Student: The target is a bacterial four helix bundle protein with this sequence: MRNYRDLVVWQKSMVLVTNVYSITRLLPKEELYGLVSQIRRSAVSIPSNIAEGYGRYSTNDYVRFLQIAIGSLYELQTQLEICLNLGYLSKEHFEKIYEQSREIERMLSSLIKKVGNCLGT

The starting design is an 89-residue minibinder: DMLLFKILIYFMTNYEYKKSQGLGTEKETKKLDKMMDKMVETGRKINQSKNPKPYEKELFKLLKEFNKEMKKVFGVDYEEYLQEYLDSQ

Folding the sequences together gives this model.
Amino acid sequence: MRNYRDLVVWQKSMVLVTNVYSITRLLPKEELYGLVSQIRRSAVSIPSNIAEGYGRYSTNDYVRFLQIAIGSLYELQTQLEICLNLGYLSKEHFEKIYEQSREIERMLSSLIKKVGNCLGT
Amino acid sequence: DMLLFKILIYFMTNYEYKKSQGLGTEKETKKLDKMMDKMVETGRKINQSKNPKPYEKELFKLLKEFNKEMKKVFGVDYEEYLQEYLDSQ
């Protein structure tokens, strides 16, 4: 049986999580239970919700979980920009991971739209 | 049913990824976009119909045609997913 592991958007989201964990090691230690914790939670939520939606028995549930995933992606993007503005991340580090997130955002947006059209939403 | 929908989602995500990488000519992606729109509309009819069987047969045919075109344009082949659906019938 094929499952969510075959989805390119899930695979790319998993890579994003790895990269988020890597770059958040650059943040100050005082942020360990602040921004680092929040950023990592937002990042993990993206592939987690893609996988959960795909495992559901209902197409309505699928769209809902994709919407949660893209919401977590927007949250992650905001948190990363906060890190840039605070000087925790260089512009180079921010732009690299931000572009990764934009690739995933484009895929999720397209998928939400097309699946929503199947549901008549 | 749900297996057809999962196959459709799988084809959507792979196609959207290939397109986002700039793969395929404008003419090729325009054709694939039209095929995708038709598959989405057929999926809508399945979800809205009290008798979805004719639309399920139509969607499967469209998925086969889409797979042929994906193979032609990108060199990929998703026949194993289509066969999984056939085996489930």

How does it sit on the target?

Tutor: The structures and outcomes here are all computed, so a prediction rather than an experiment settles each comparison. The binder's helix 1 supplies most of the interface, laying F5, I9, M12 and T13 against a largely hydrophobic surface that includes target Y54, Y62, L111 and V115. Helix 2 covers the target's stretch from K114 to G120, and helix 4 meets its N-terminal M1, R2 and D6. Each candidate is made from the best design so far, the template, and compared with it.

Student: Take Y10F+N14Q, in helix 1. Binder Y10 rests on target D6, while N14 only grazes D6 and V8. Is this candidate predicted to hold the target as well as before?

Tutor: Yes, and even better, so it becomes the template. F10 still rests on D6, and Q14 makes a hydrogen bond to the D6 backbone. Glutamine's extra carbon may bring its amide within reach, though the two replacements come together and neither can take sole credit.

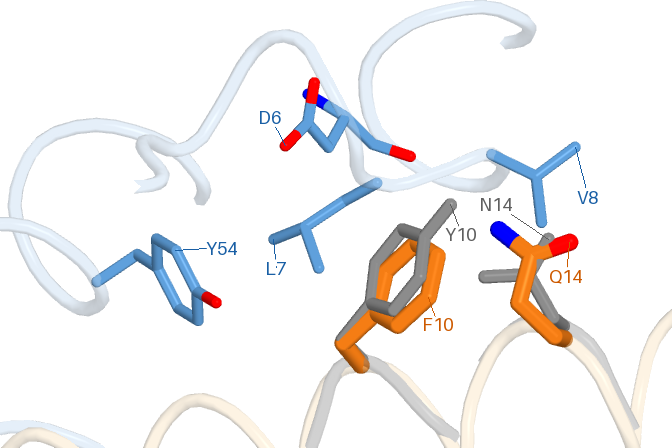
Y10F+N14Q near target D6, L7, V8 and Y54, with old side chains in gray, new ones in orange and target residues in blue. Each close-up shows one of several predicted models, with close polar atoms joined by dashes; the text counts only contacts that most of the models share.

Student: In E16K+E80N, binder E16 starts out hydrogen bonded to target S110 and salt bridged to K114, and E80 pairs with target R2. Should we expect a downgrade?

Tutor: Yes, a large predicted downgrade, and the template stays. The binder cannot be placed reliably, so there are no new contacts to describe. Both salt bridges lose their acidic partner, and a lysine at position 16 might repel target K114, but this pair alone cannot show which matters more.

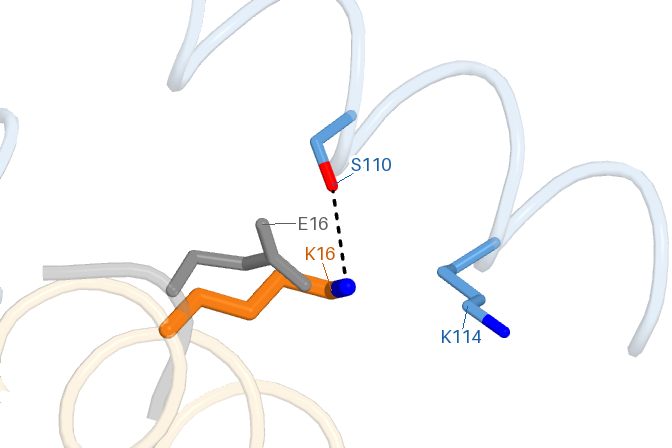
E16K beside target S110 and K114.

Student: With I9L, the residue replaced lies in helix 1 against target Y54 and Y62. Is predicted binding stronger or weaker?

Tutor: Weaker, so I9 stays. Leucine touches the same tyrosines, and the contacts do not explain the loss. The two side chains are the same size, so perhaps isoleucine's branch, closer to the backbone, fits better against these rings.

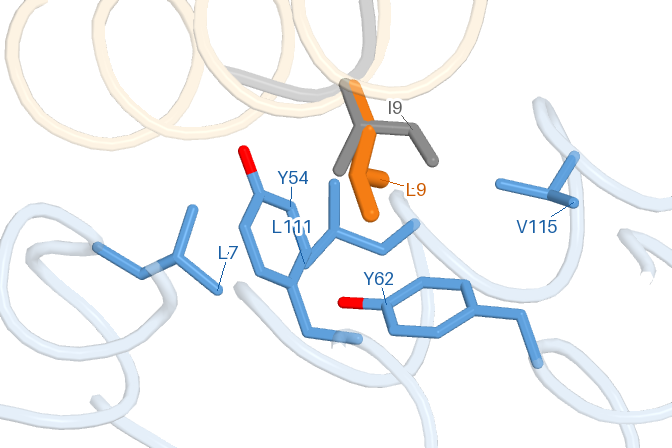
I9L among target L7, Y54, Y62, L111 and V115.

Student: E80D shortens the helix 4 acid that pairs with target R2. Does it weaken or strengthen the modelled association?

Tutor: It does neither, and the template keeps E80. Aspartate forms the same salt bridge, probably because the long arginine, on a loop at the target's N-terminus, can adjust to a shorter partner.

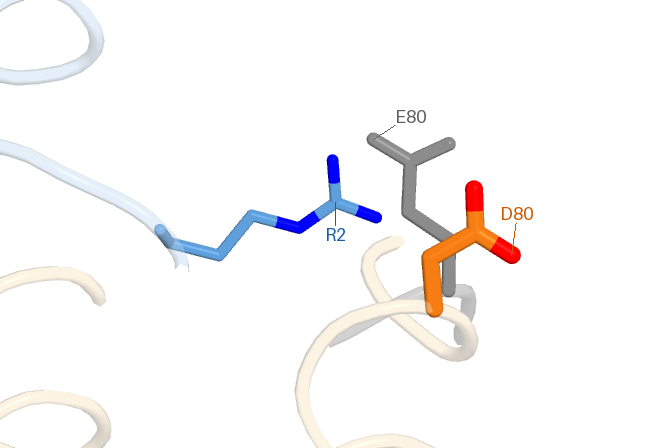
E80D beside target R2.

Student: T13D puts a charge in helix 1 where the template's threonine leans on target L7 and L111. Is the binder expected to hold on as well as before?

Tutor: Yes, and far better in the prediction, making this the new template. D13 lies against target L7 and V8 and hydrogen bonds to the backbone of V8 and V9. Those residues sit near the start of a target helix, where backbone NH groups often lack partners and a negative charge is favorable. The aspartate probably caps that helix end. The gain comes even though binder Y17 loses its hydrogen bond to target K12.

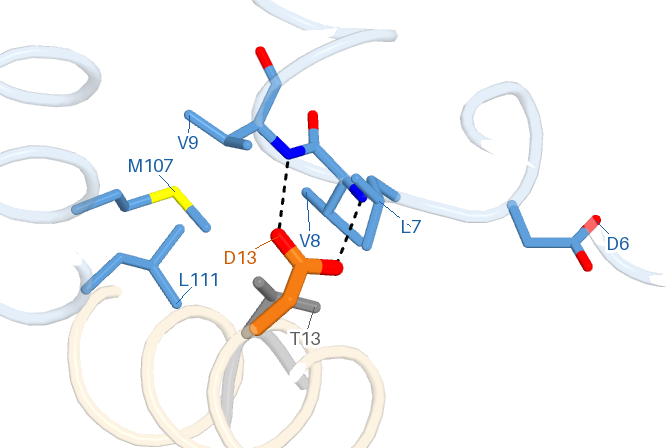
T13D with target D6, L7, V8, V9, M107 and L111.

Student: Consider F10I+S20G, both in helix 1. Binder F10 contacts target D6, and S20 just brushes E103. Does the prediction count this as a downgrade?

Tutor: No, essentially a lateral move, and neither replacement is kept. I10 touches target L7 and Y54 instead, while G20 has no lasting contact. Position 10 may simply trade one packing arrangement for another, and the serine has little contact to lose.

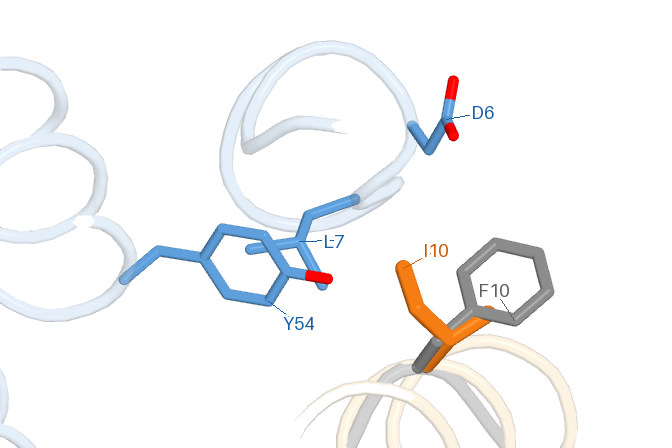
F10I near target D6, L7 and Y54.

Student: What about K6Y? Binder K6, early in helix 1, lies along target Y54 and hydrogen bonds to it through its own backbone. Is computed binding stronger or weaker?

Tutor: Neither; about equal, so K6 stays. Y6 keeps both interactions with Y54, reaches target R2 and G55, and hydrogen bonds to the R56 backbone. Meanwhile, R2 loses its salt bridge with binder E80 and its packing with Y81, so gains and losses may cancel.

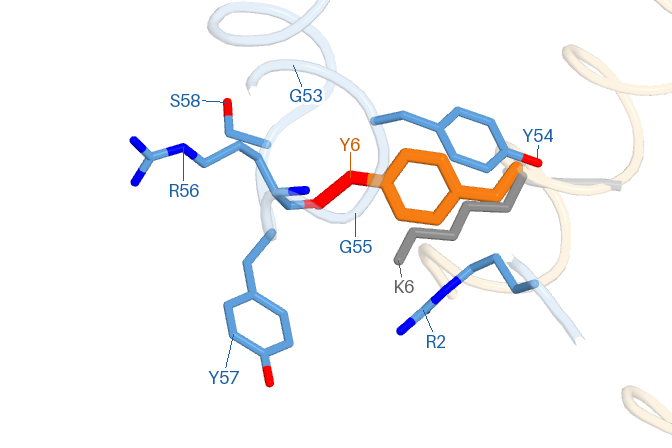
K6Y with target R2 and the stretch from G53 to S58.

Student: In D13T+R44P, binder D13 begins bonded to the backbone of target V8 and V9, and R44, in helix 2, rests against C118 and G120. Does the pair weaken or strengthen the predicted association?

Tutor: It weakens it greatly, and the template stands. T13 touches target L7, V8 and V9 but makes neither backbone hydrogen bond, and P44 keeps only C118. Since this undoes T13D, a large gain on its own, losing aspartate probably explains much of the drop. Proline may also strain helix 2, but its share is unknown.

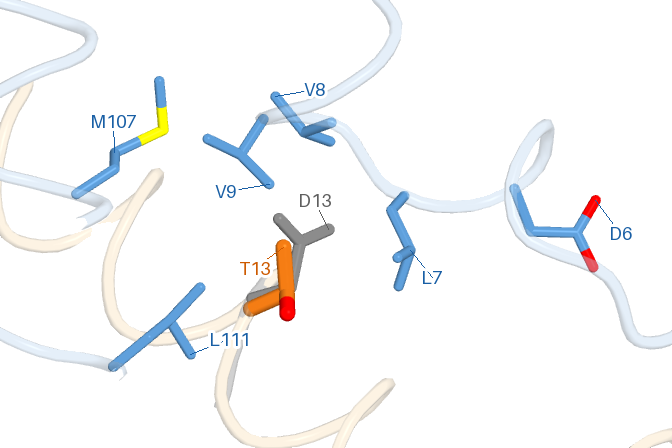
D13T with target D6 to V9, M107 and L111.

Student: K6L puts leucine in place of the lysine lying along target Y54. Does the modelled binder hold on as well as before?

Tutor: Yes, just as well, and the template is unchanged. L6 keeps the packing and the backbone hydrogen bond to Y54 and adds contact with target R2, whose salt bridge to binder E80 disappears. The lysine's charge seems dispensable, which makes sense for a bond made by the main chain.

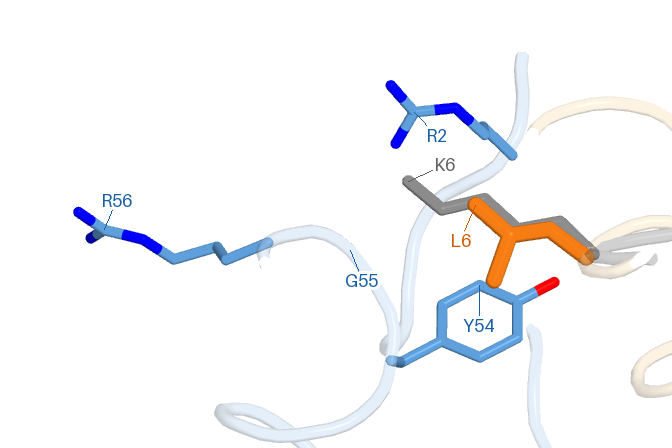
K6L near target R2, Y54, G55 and R56.

Student: K6R+Q48E changes that same lysine on Y54, along with a helix 2 glutamine that skims target L119 and G120. Is that a predicted step down?

Tutor: No, a step sideways, and it is not carried forward. R6 adds hydrogen bonds to the backbone of target Y54, G55 and R56, while E48 finds no regular partner. Such surface bonds may gain little over bonds to water, although the two replacements could also offset each other.

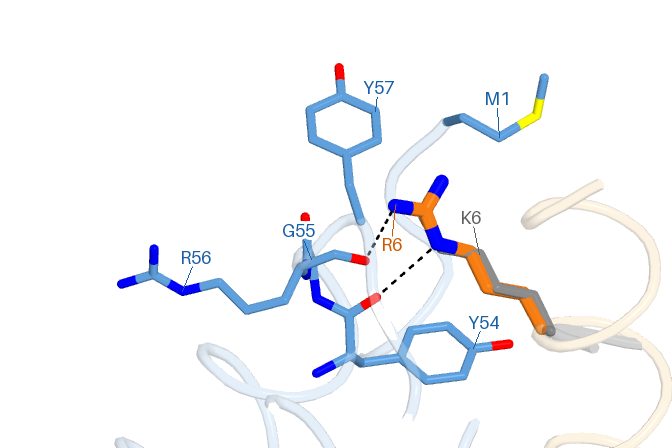
K6R with target M1 and Y54 to Y57.

Student: For I9V+Q14T, binder I9 sits against target Y54 and Y62, and Q14 bonds to the D6 backbone. Which word fits its predicted binding, stronger or weaker?

Tutor: Weaker, so the template keeps both residues. V9 touches Y62 but not Y54, and T14 has no consistent contact with the target. Both side chains are shorter, and lost reach at either position could account for the decline.

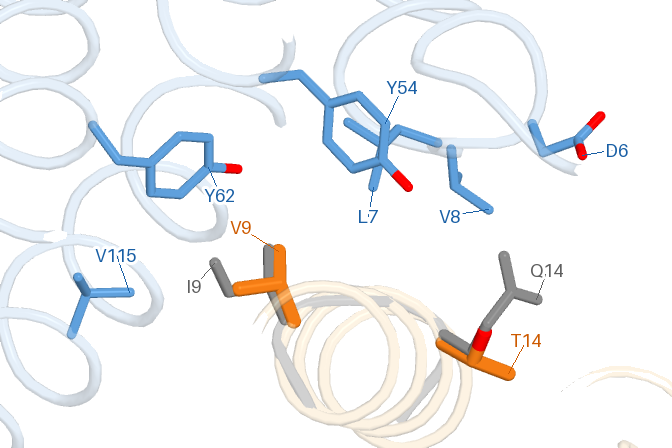
I9V+Q14T with target D6, L7, V8, Y54, Y62 and V115.

Student: E80F puts an aromatic ring where the glutamate lies against target R2 and forms a salt bridge. Does that weaken or strengthen the computed association?

Tutor: Neither, and E80 remains. F80 still lies against R2, without the charge pairing. An aromatic ring can be a good neighbor for arginine, or this salt bridge may be worth little to begin with.

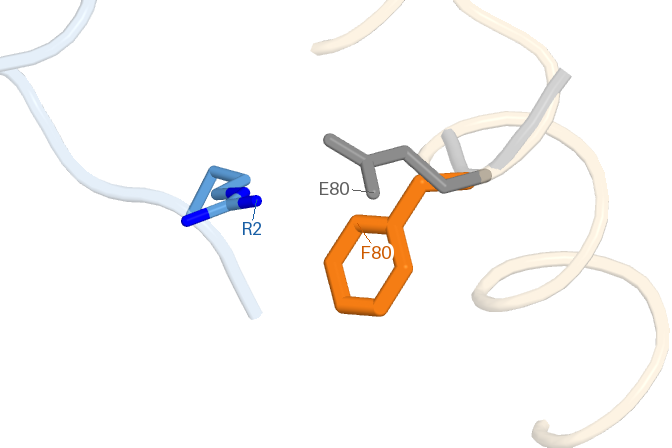
E80F beside target R2.

Student: In D13S+N47W, both old residues bond to target backbone: D13 to V8 and V9, and N47, in helix 2, to C118. Is the candidate predicted to hold on as well as the template?

Tutor: No, far less well, so it is set aside. S13 keeps only the bond to V8, and W47 meets target T59 instead of bonding to C118. A neutral serine is probably a poorer cap for the helix end than aspartate, but the tryptophan may contribute to the loss too.

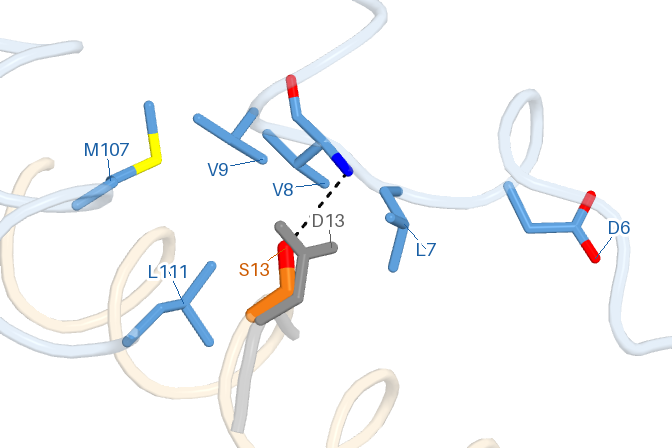
D13S with target D6 to V9, M107 and L111.

Student: I9V+G43Q trims the isoleucine on target Y54 and Y62 and enlarges a helix 2 glycine that scarcely reaches C118. Should we expect a downgrade?

Tutor: No, the prediction is about level, and the template stays. Here V9 touches both tyrosines, Q43 rests on C118, and binder F5 shifts from C118 to target Y62 and V115. Valine branches near the backbone as isoleucine does, which may make it tolerable. That would point to Q14T in the earlier pair, unless Q43 is compensating for valine here.

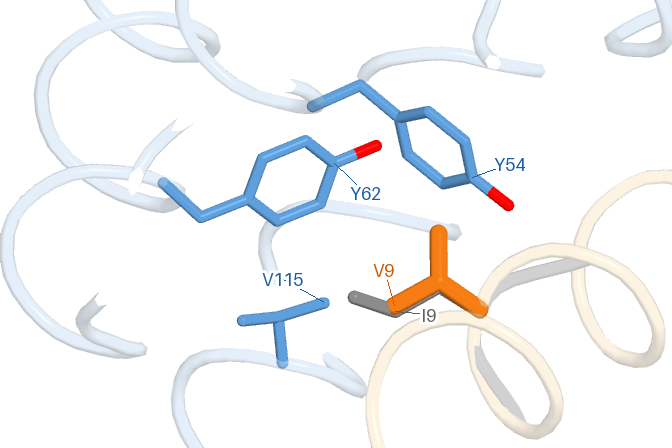
I9V near target Y54, Y62 and V115.

Student: R44E reverses the charge of the helix 2 residue lying against target C118 and G120. Is modelled binding stronger or weaker?

Tutor: Neither; about equal, so R44 is retained. E44 touches the same residues. Neither has a charged side chain, which may be why the sign of the charge matters so little.

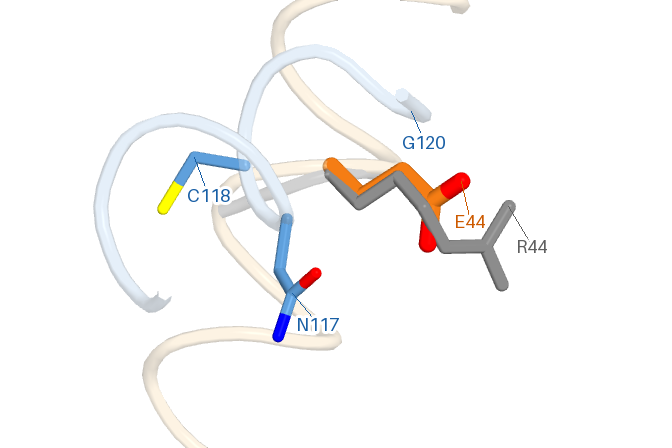
R44E near target N117, C118 and G120.

Student: E80Y swaps the glutamate paired with target R2 for tyrosine. Does it weaken or strengthen the predicted association?

Tutor: It does neither, and the template is unchanged. Y80 rests against R2 with no salt bridge. With aspartate, phenylalanine and tyrosine all tolerated here, E16K looks the likelier cause of the drop with E16K+E80N, though no candidate isolates it.

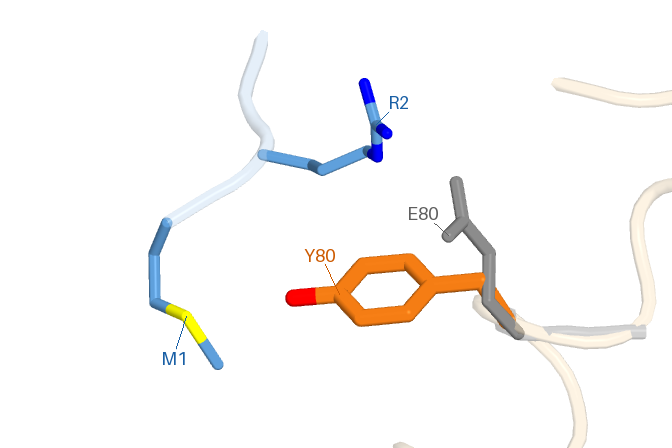
E80Y beside target M1 and R2.

Student: Which design comes out best overall?

Tutor: The one carrying Y10F+T13D+N14Q. It is predicted to bind far better than the starting design, and its interface is modelled with confidence. Its sequence is: DMLLFKILIFFMDQYEYKKSQGLGTEKETKKLDKMMDKMVETGRKINQSKNPKPYEKELFKLLKEFNKEMKKVFGVDYEEYLQEYLDSQ

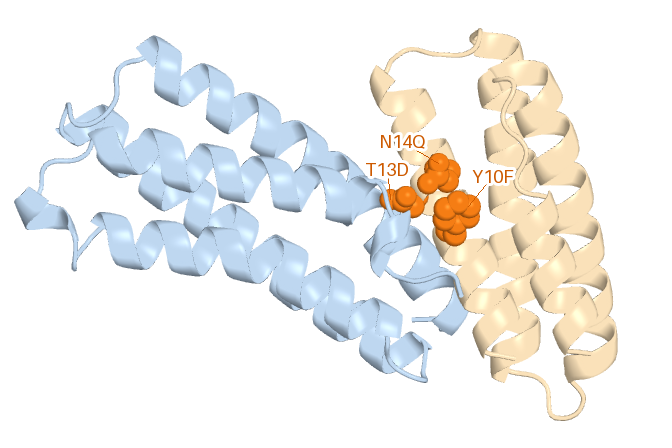
The whole final complex, with the target in pale blue, the binder in pale orange and the side chains from Y10F+T13D+N14Q as orange spheres.

Student: So what does this target want from a binder?

Tutor: Most clearly, the predictions favor aspartate at binder position 13, bonding to the backbone of target V8 and V9. Around it on helix 1, they favor isoleucine at 9 against target Y54 and Y62, and glutamine at 14 reaching the D6 backbone, supported only in combination with phenylalanine at 10. Glutamate at 16, by target S110, is probably worth keeping too.

Positions 6 and 80 accept varied side chains, and 44 accepts either charge; extra contacts at 6 bring no predicted gain. The predictions argue against leucine at 9 and against giving up D13. Lysine at 16, threonine at 14, proline at 44 and tryptophan at 47 also deserve caution, though each fares badly only alongside another replacement.